# Shaping a minibinder against a DUF551 protein

The site on this target, a DUF551 domain-containing protein from Paenibacillus, poses a mixed chemical problem. An exposed strand edge offers backbone hydrogen bonds, while aromatic and aliphatic side chains sit among glutamates and lysines. A binder has to cover the greasy surfaces while leaving the polar groups either a partner or access to water.

Target sequence: MNWVNIRDIYPDRWVLVEALAAHSNNHIRTIEEMSIVSEYDNPKNAWASYKKLHLSEPTRELYVFYTGNEFIEVIEQPFTGIRGLQ

Starting 90-residue minibinder: DNGDAVEAKLIIEVPKSEFEEARKKIVKIVRDFLKDYPDEIVMASIGYDKNPDDKDKVTIVVQIIAENDPSSKEVAERLMEKLKKEFIEQ

Folding the sequences together gives this model.
Amino acid sequence: MNWVNIRDIYPDRWVLVEALAAHSNNHIRTIEEMSIVSEYDNPKNAWASYKKLHLSEPTRELYVFYTGNEFIEVIEQPFTGIRGLQ
Amino acid sequence: DNGDAVEAKLIIEVPKSEFEEARKKIVKIVRDFLKDYPDEIVMASIGYDKNPDDKDKVTIVVQIIAENDPSSKEVAERLMEKLKKEFIEQ
Repeated sequence: MNWVNIRDIYPDRWVLVEALAAHSNNHIRTIEEMSIVSEYDNPKNAWASYKKLHLSEPTRELYVFYTGNEFIEVIEQPFTGIRGLQ
Repeated sequence: DNGDAVEAKLIIEVPKSEFEEARKKIVKIVRDFLKDYPDEIVMASIGYDKNPDDKDKVTIVVQIIAENDPSSKEVAERLMEKLKKEFIEQ
């Protein structure tokens, strides 16, 4: 699904998504296609779900977004995606 | 609670003509700051909306999600303060 589709289905929600297709340019990652893992009415529960999955499945490219935003982008940290070097 | 996380959010309105420069500056500030704190800040994102009240402006939403512990919370707060100084004052 793309971001427009997700916003239509889950208006004004916090979503945990997995990137299926994405590209990076000048340290910004644009997520072109993603799947819904879960959706919430607040960021804390979305973040909690992210943390559980990140710990158990660290290779999945997961993000928490708010569907009220018309466009979204991720600022790439020095460690690709959200996975930090430990 | 199992959902411990700290969200920090900053809303910035800029003229469309300044949008790309503001976007570049935000990305640079965030990345430069986070080089020293790889474990404290888990996600940084930028959301954009058209301003419904002024078509010549863009609303930028900078969101930082950090671990819910004292050092991570302080890092998030300091980053937000740095962004506020750059875009809210002056």

All structures and binding outcomes here are computed predictions, not measurements.

In the starting model, the binder's second strand pairs with the target's edge at F71, E73 and I75. The binder's first helix covers target I28 and I75, and its third strand and nearby loops meet the target helix carrying W47 and K51. Each round mutates the running best, which is replaced only when a variant is predicted to bind better.

## Round 1: A5D, R31M and M43S

The A5D, R31M and M43S variant should bind the target less tightly than the starting design, which remains the running best.

Originally, binder A5 rests against target W47, binder M43 meets target Y63 and V64, and binder R31 hydrogen-bonds to target H27 and the E76 backbone. The variant cannot be placed reliably, so its contacts are unknown. Making nonpolar contacts polar and removing arginine's hydrogen-bond donors could both hurt, but no single mutation can be blamed.

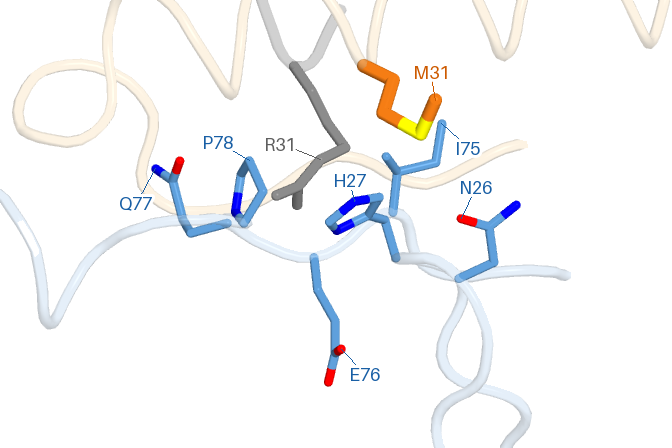
Binder R31M is shown near target H27, I75 and E76, with the old side chain gray, the new one orange and target residues blue. Each close-up shows one of several predicted models, with close polar atoms joined by dashes; some don't hold up in repeat predictions, and the text doesn't count them.

## Round 2: D4E

In this model, D4E appears to leave the binder no better or worse at binding the target.

This binder loop residue grazes target W47 as aspartate, and target K44 and K51 as glutamate. Elsewhere, binder K50 loses its packing against target E70. Keeping the same charge at the fringe of the interface probably changes little, and D4 stays.

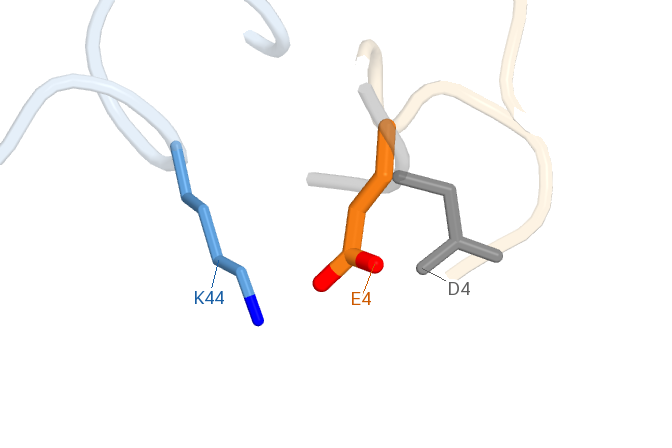
Binder D4E is shown with target K44.

## Round 3: I41V

With I41V, predicted binding is essentially unaffected.

Both residues at this binder loop position hydrogen-bond to target Q77 through the backbone. Such a bond does not need isoleucine's extra carbon, which may explain the tie. The running best keeps I41.

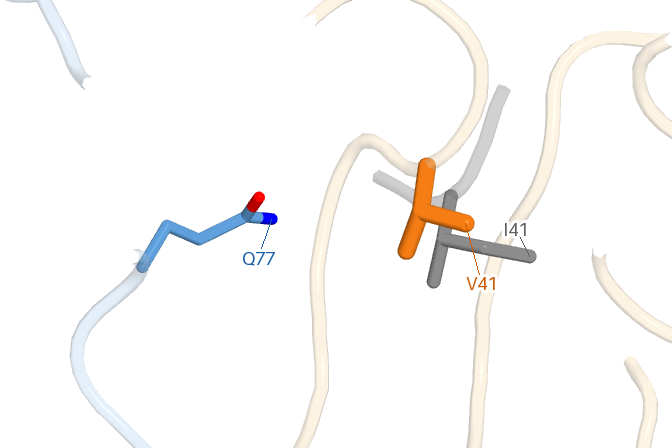
Binder I41V is shown with target Q77.

## Round 4: E7I, Y48W and E67L

The variant carrying E7I, Y48W and E67L is expected to bind less tightly than the running best, and is set aside.

Beforehand, E7 on the binder's first strand touches target P43, and binder loop residue E67 forms a salt bridge with target K51. Binder Y48, on the pairing strand, lies against target F71 and hydrogen-bonds to target E73. The mutations remove the carboxylates and the tyrosine hydroxyl, but with no trustworthy arrangement of the new complex, the cause remains uncertain.

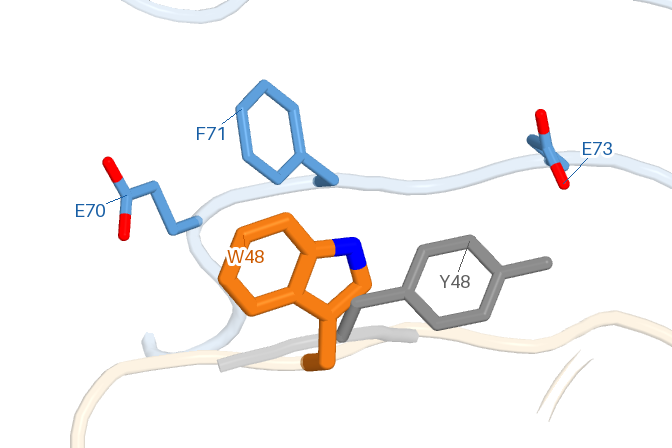
Binder Y48W is shown with target E70, F71 and E73.

## Round 5: I46F and D49R

In this model, I46F and D49R together appear to leave binding about where it was.

On the pairing strand, binder F46 keeps isoleucine's contact with target I75 and also reaches target I28 and E73. Binder R49 lies against target E70, removing a like-charge pairing but giving up aspartate's hydrogen bond to that residue's backbone. Binder K50 gains a backbone hydrogen bond, while binder Y48 loses its hydrogen bond to target E73. Gains and losses may cancel, and neither mutation is kept.

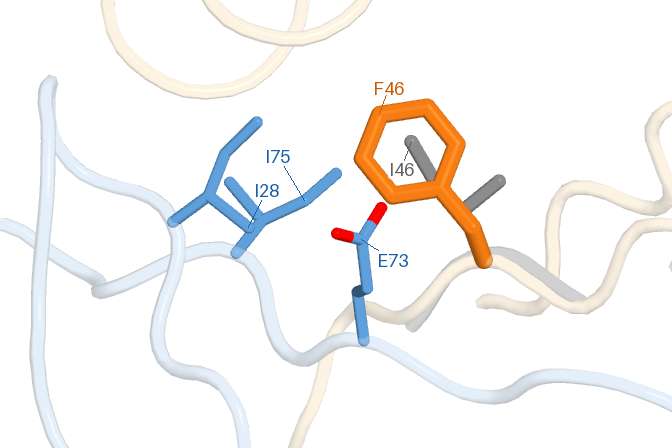
Binder I46F is shown with target I28, E73 and I75.

## Round 6: I65L and E67D

With I65L and E67D, predicted binding improves, and the pair enters the running best.

On the binder's third strand, L65 covers target W47 and V64 just as isoleucine does. In the following loop, the shorter D67 retains the salt bridge to target K51, nestles against that lysine and adds a hydrogen bond to target W47. Binder A5, L34 and I41 also gain packing. Aspartate plausibly positions its carboxylate better, although this round alone cannot separate the mutations.

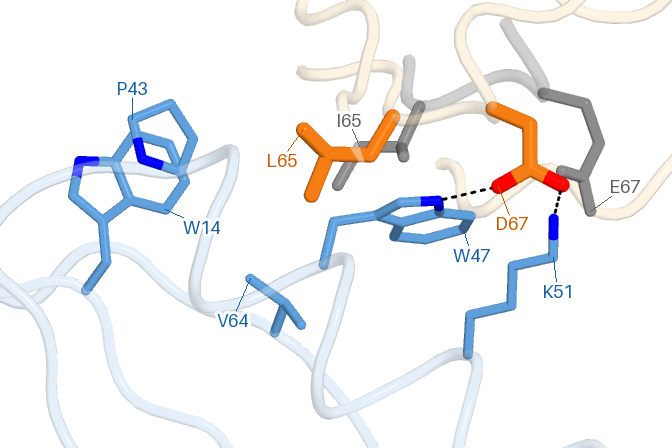
Binder I65L and E67D are shown with target W47, K51 and V64.

## Round 7: I46L

The I46L variant should bind more tightly than the running best, and takes its place.

Binder position 46 keeps its backbone pairing with target E73 and its side-chain contact with target I75, so the contacts do not explain the gain. Leucine branches one carbon farther from the backbone than isoleucine and may simply fit more comfortably.

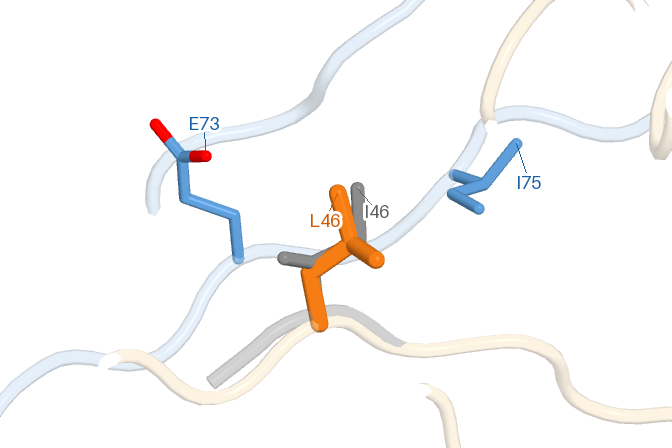
Binder I46L is shown with target E73 and I75.

## Round 8: V27F

In this model, V27F appears to leave the binder far worse at binding the target.

From the binder's first helix, V27 meets target I28 and I75. Phenylalanine keeps those contacts and adds target E73, but its neighbours lose theirs: binder R23 leaves target I28, and binder R31 loses target I75 and the hydrogen bond to the E76 backbone. The ring probably crowds the helix out of its seat. V27 stays.

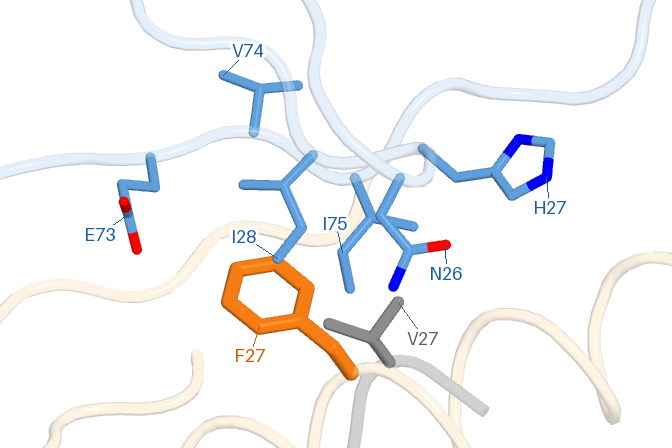
Binder V27F is shown with target I28, E73 and I75.

## Round 9: V30M

With V30M, predicted binding suffers, so V30 is retained.

One turn farther along the binder helix, valine and methionine both touch target I75. Yet binder R23 and R31 lose the same contacts as in the previous round. The repeated pattern suggests that extra bulk on this face disturbs how the helix lies against the target.

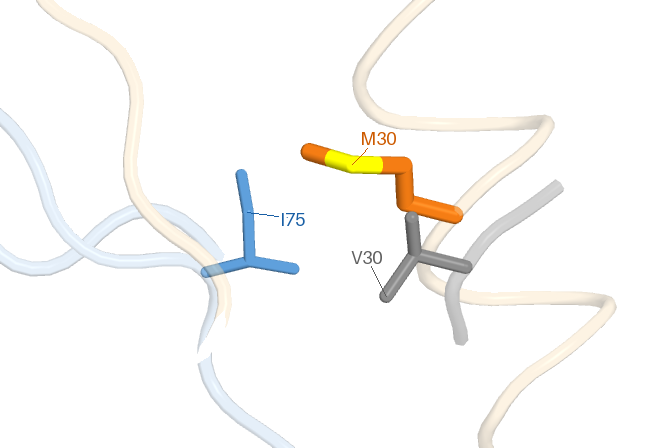
Binder V30M is shown with target I75.

## Round 10: D67E

The D67E variant is expected to bind less tightly than the running best.

Restoring glutamate in this binder loop preserves the salt bridge to target K51 but loses the packing against it and the hydrogen bond to target W47. Binder A5 and E7 also part from target K44 and P43, respectively. Because binder L65 remains, this reversal isolates position 67 and suggests that side-chain length matters even when charge is unchanged. D67 stays.

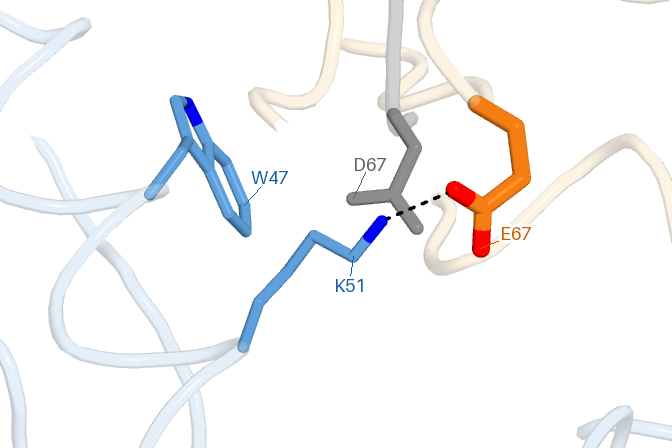
Binder D67E is shown with target W47 and K51.

## Round 11: S45T and K50R

In this model, S45T and K50R appear to make the binder better at binding the target, and both are carried forward.

Both sit on the pairing strand. Binder S45 only skims target F65, whereas threonine, with its extra methyl group, settles against the ring. Binder R50 keeps lysine's contact with target F71 and adds a salt bridge and a backbone hydrogen bond to target E70. Either mutation, or both, could supply the gain.

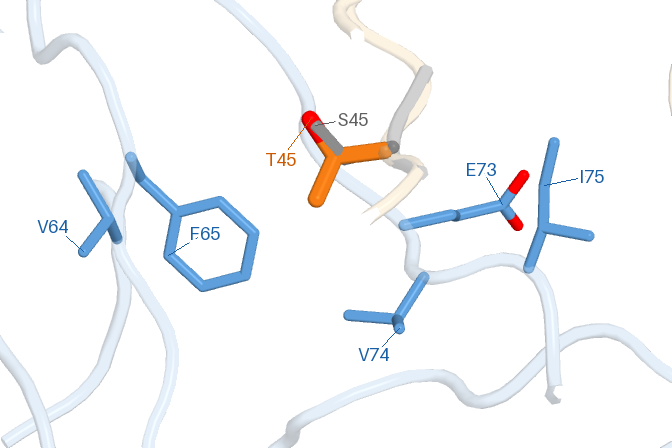
Binder S45T is shown with target F65, E73, V74 and I75.

## Round 12: A8K, P15K and Y48I

With A8K, P15K and Y48I, computed binding improves, and all three join the running best.

Positions 8 and 15, on the binder's first strand, make no lasting target contact before or after. Binder I48 still lies against target F71 and E73 and pairs with the F71 backbone, but lacks tyrosine's hydrogen bond to target E73 and its backbone pairing with target E70. Binder R23 now packs against target E73, perhaps using space the ring vacates. Indirect effects of the lysines cannot be excluded.

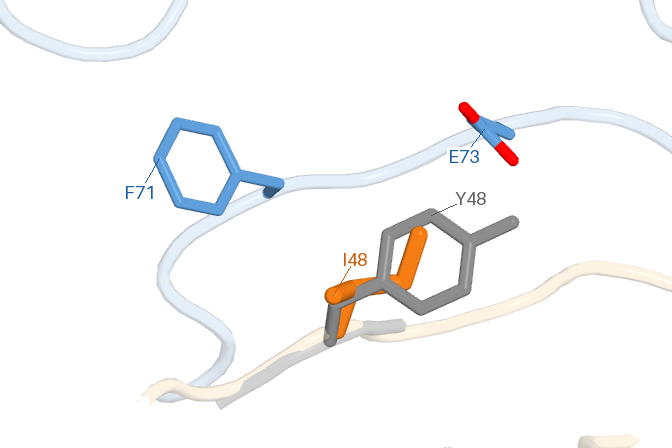
Binder Y48I is shown with target F71 and E73.

## Round 13: R23M, R31Q and D49E

The R23M, R31Q and D49E variant should bind less tightly than the running best, and is dropped.

On the binder helix, M23 loses arginine's salt bridge to target E73 and only brushes target I28. Binder Q31 keeps the hydrogen bond to the target E76 backbone, but loses those to target H27 and the Q77 backbone. On the strand, binder E49 holds target N69 but releases the target E70 backbone. This thinner polar network is a likely cause, though each mutation's share is unknown.

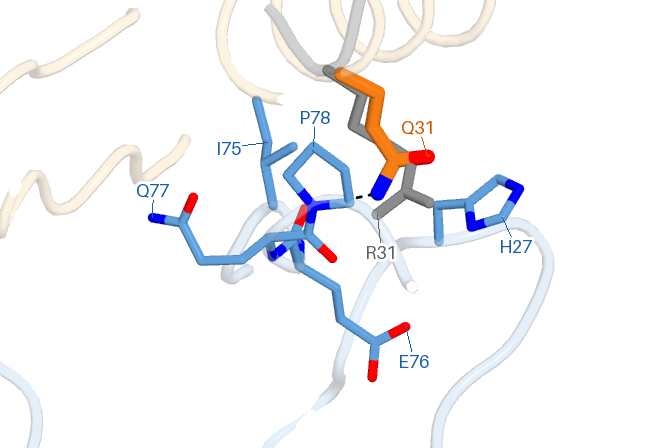
Binder R31Q is shown with target H27, E76, Q77 and P78.

## Round 14: D1E and V42L

In this model, D1E and V42L appear to weaken binding, and neither is kept.

The binder's first residue has no persistent target contact in either form. In the loop before the pairing strand, binder V42 lightly touches target W47 and Q77, while L42 makes a backbone hydrogen bond to Q77. Packing shifts elsewhere: binder E7 moves from target P43 to W47, and binder L65 gains target Y50, while binder A5 and R23 lose contacts. This mixed picture offers no clear explanation.

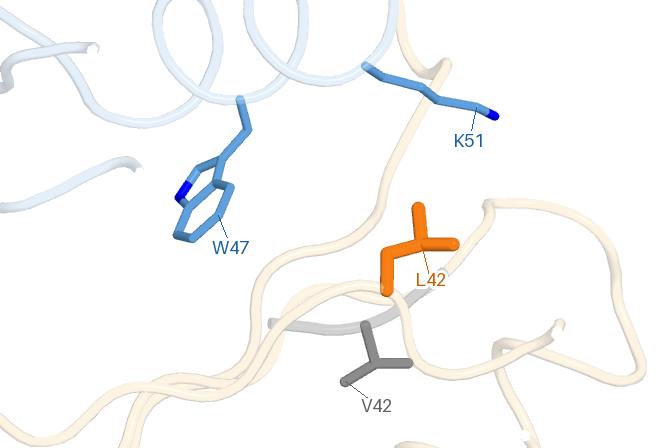
Binder V42L is shown with target W47 and K51.

## Round 15: M43L

With M43L, modelled binding is about the same.

At the start of the binder's pairing strand, both side chains sit among target W47, Y50, Y63 and V64. Binder D67 gains packing against target W47 without evident benefit. The patch seems to accept either of these similarly sized hydrophobic residues, and M43 stays.

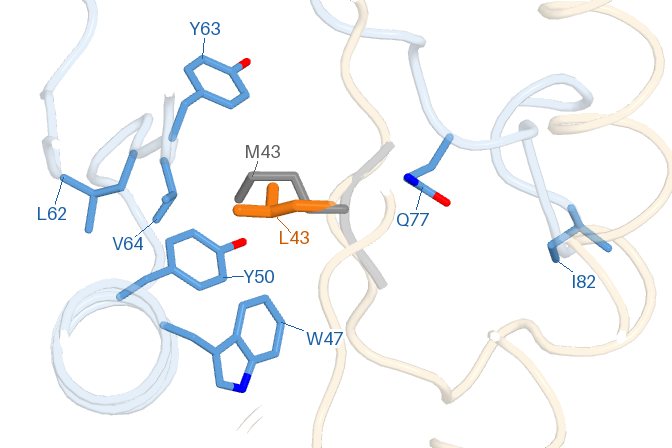
Binder M43L is shown with target W47, Y50, Y63 and V64.

## Round 16: A44Y

The A44Y variant is predicted to bind far less tightly than the running best, so A44 remains.

Both residues on the binder strand pair with the backbone of target I75 and pack against it, and binder K35 even gains contact with target F79. These contacts do not account for the large loss. One possibility is that tyrosine strains the region where the binder's helix and strand converge on target I75.

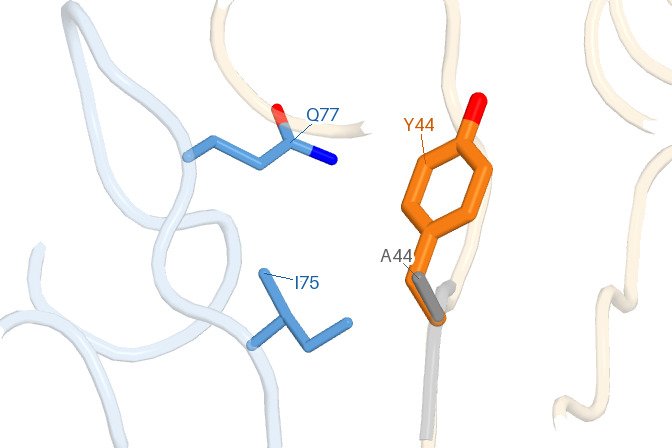
Binder A44Y is shown with target I75 and Q77.

## Round 17: R50Y

In this model, R50Y appears to make binding neither better nor worse.

At the end of the binder strand, tyrosine keeps the backbone hydrogen bond to target E70 and the contact with target F71. The salt bridge disappears, along with some packing by binder R23 and I48. The tie suggests that this charge pair is dispensable, at least with tyrosine in its place. R50 is retained.

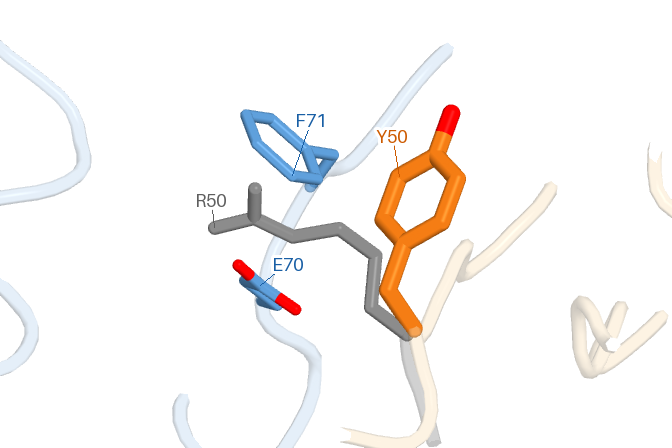
Binder R50Y is shown with target E70 and F71.

## The resulting design

The overall best is the design from round 12, carrying A8K, P15K, S45T, I46L, Y48I, K50R, I65L and E67D. It is predicted to bind far better than the start, with a confidently modelled interface.

Final sequence: DNGDAVEKKLIIEVKKSEFEEARKKIVKIVRDFLKDYPDEIVMATLGIDRNPDDKDKVTIVVQILADNDPSSKEVAERLMEKLKKEFIEQ

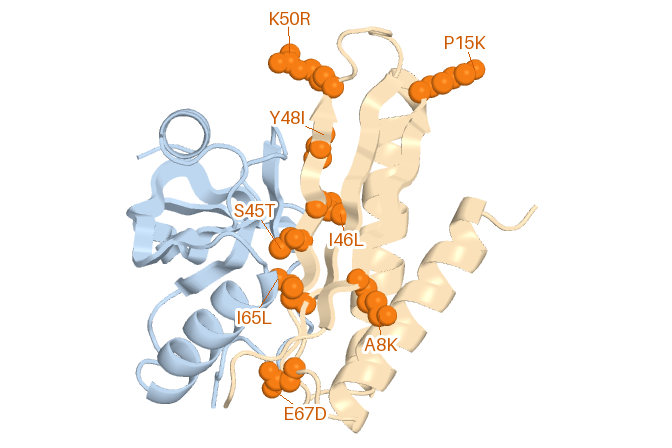
The final complex is shown with the target pale blue, the binder pale orange and side chains that differ from the start as orange spheres.

## What this target wants from a binder

The predictions favor a strand whose positions 44, 46 and 48 pair with the backbones of target I75, E73 and F71. Alanine suits binder position 44 and leucine suits 46, while methionine or leucine at 43 fills the neighbouring hydrophobic patch. Binder T45, I48, R50 and L65 all contact aromatic target residues, although each arrives with other mutations, and position 50 also accepts tyrosine.

Around that strand, the models favor compact valines at binder positions 27 and 30, flanked by R23 reaching target E73 and R31 bonding to target H27 and nearby backbone. The evidence for these arginines comes only from combined mutations. At binder position 67, aspartate is preferred to glutamate and engages both target W47 and K51.

The main thing to avoid is added bulk around target I75, especially an aromatic ring at binder position 27 or 44. Removing several polar partners at once also fares poorly in the predictions.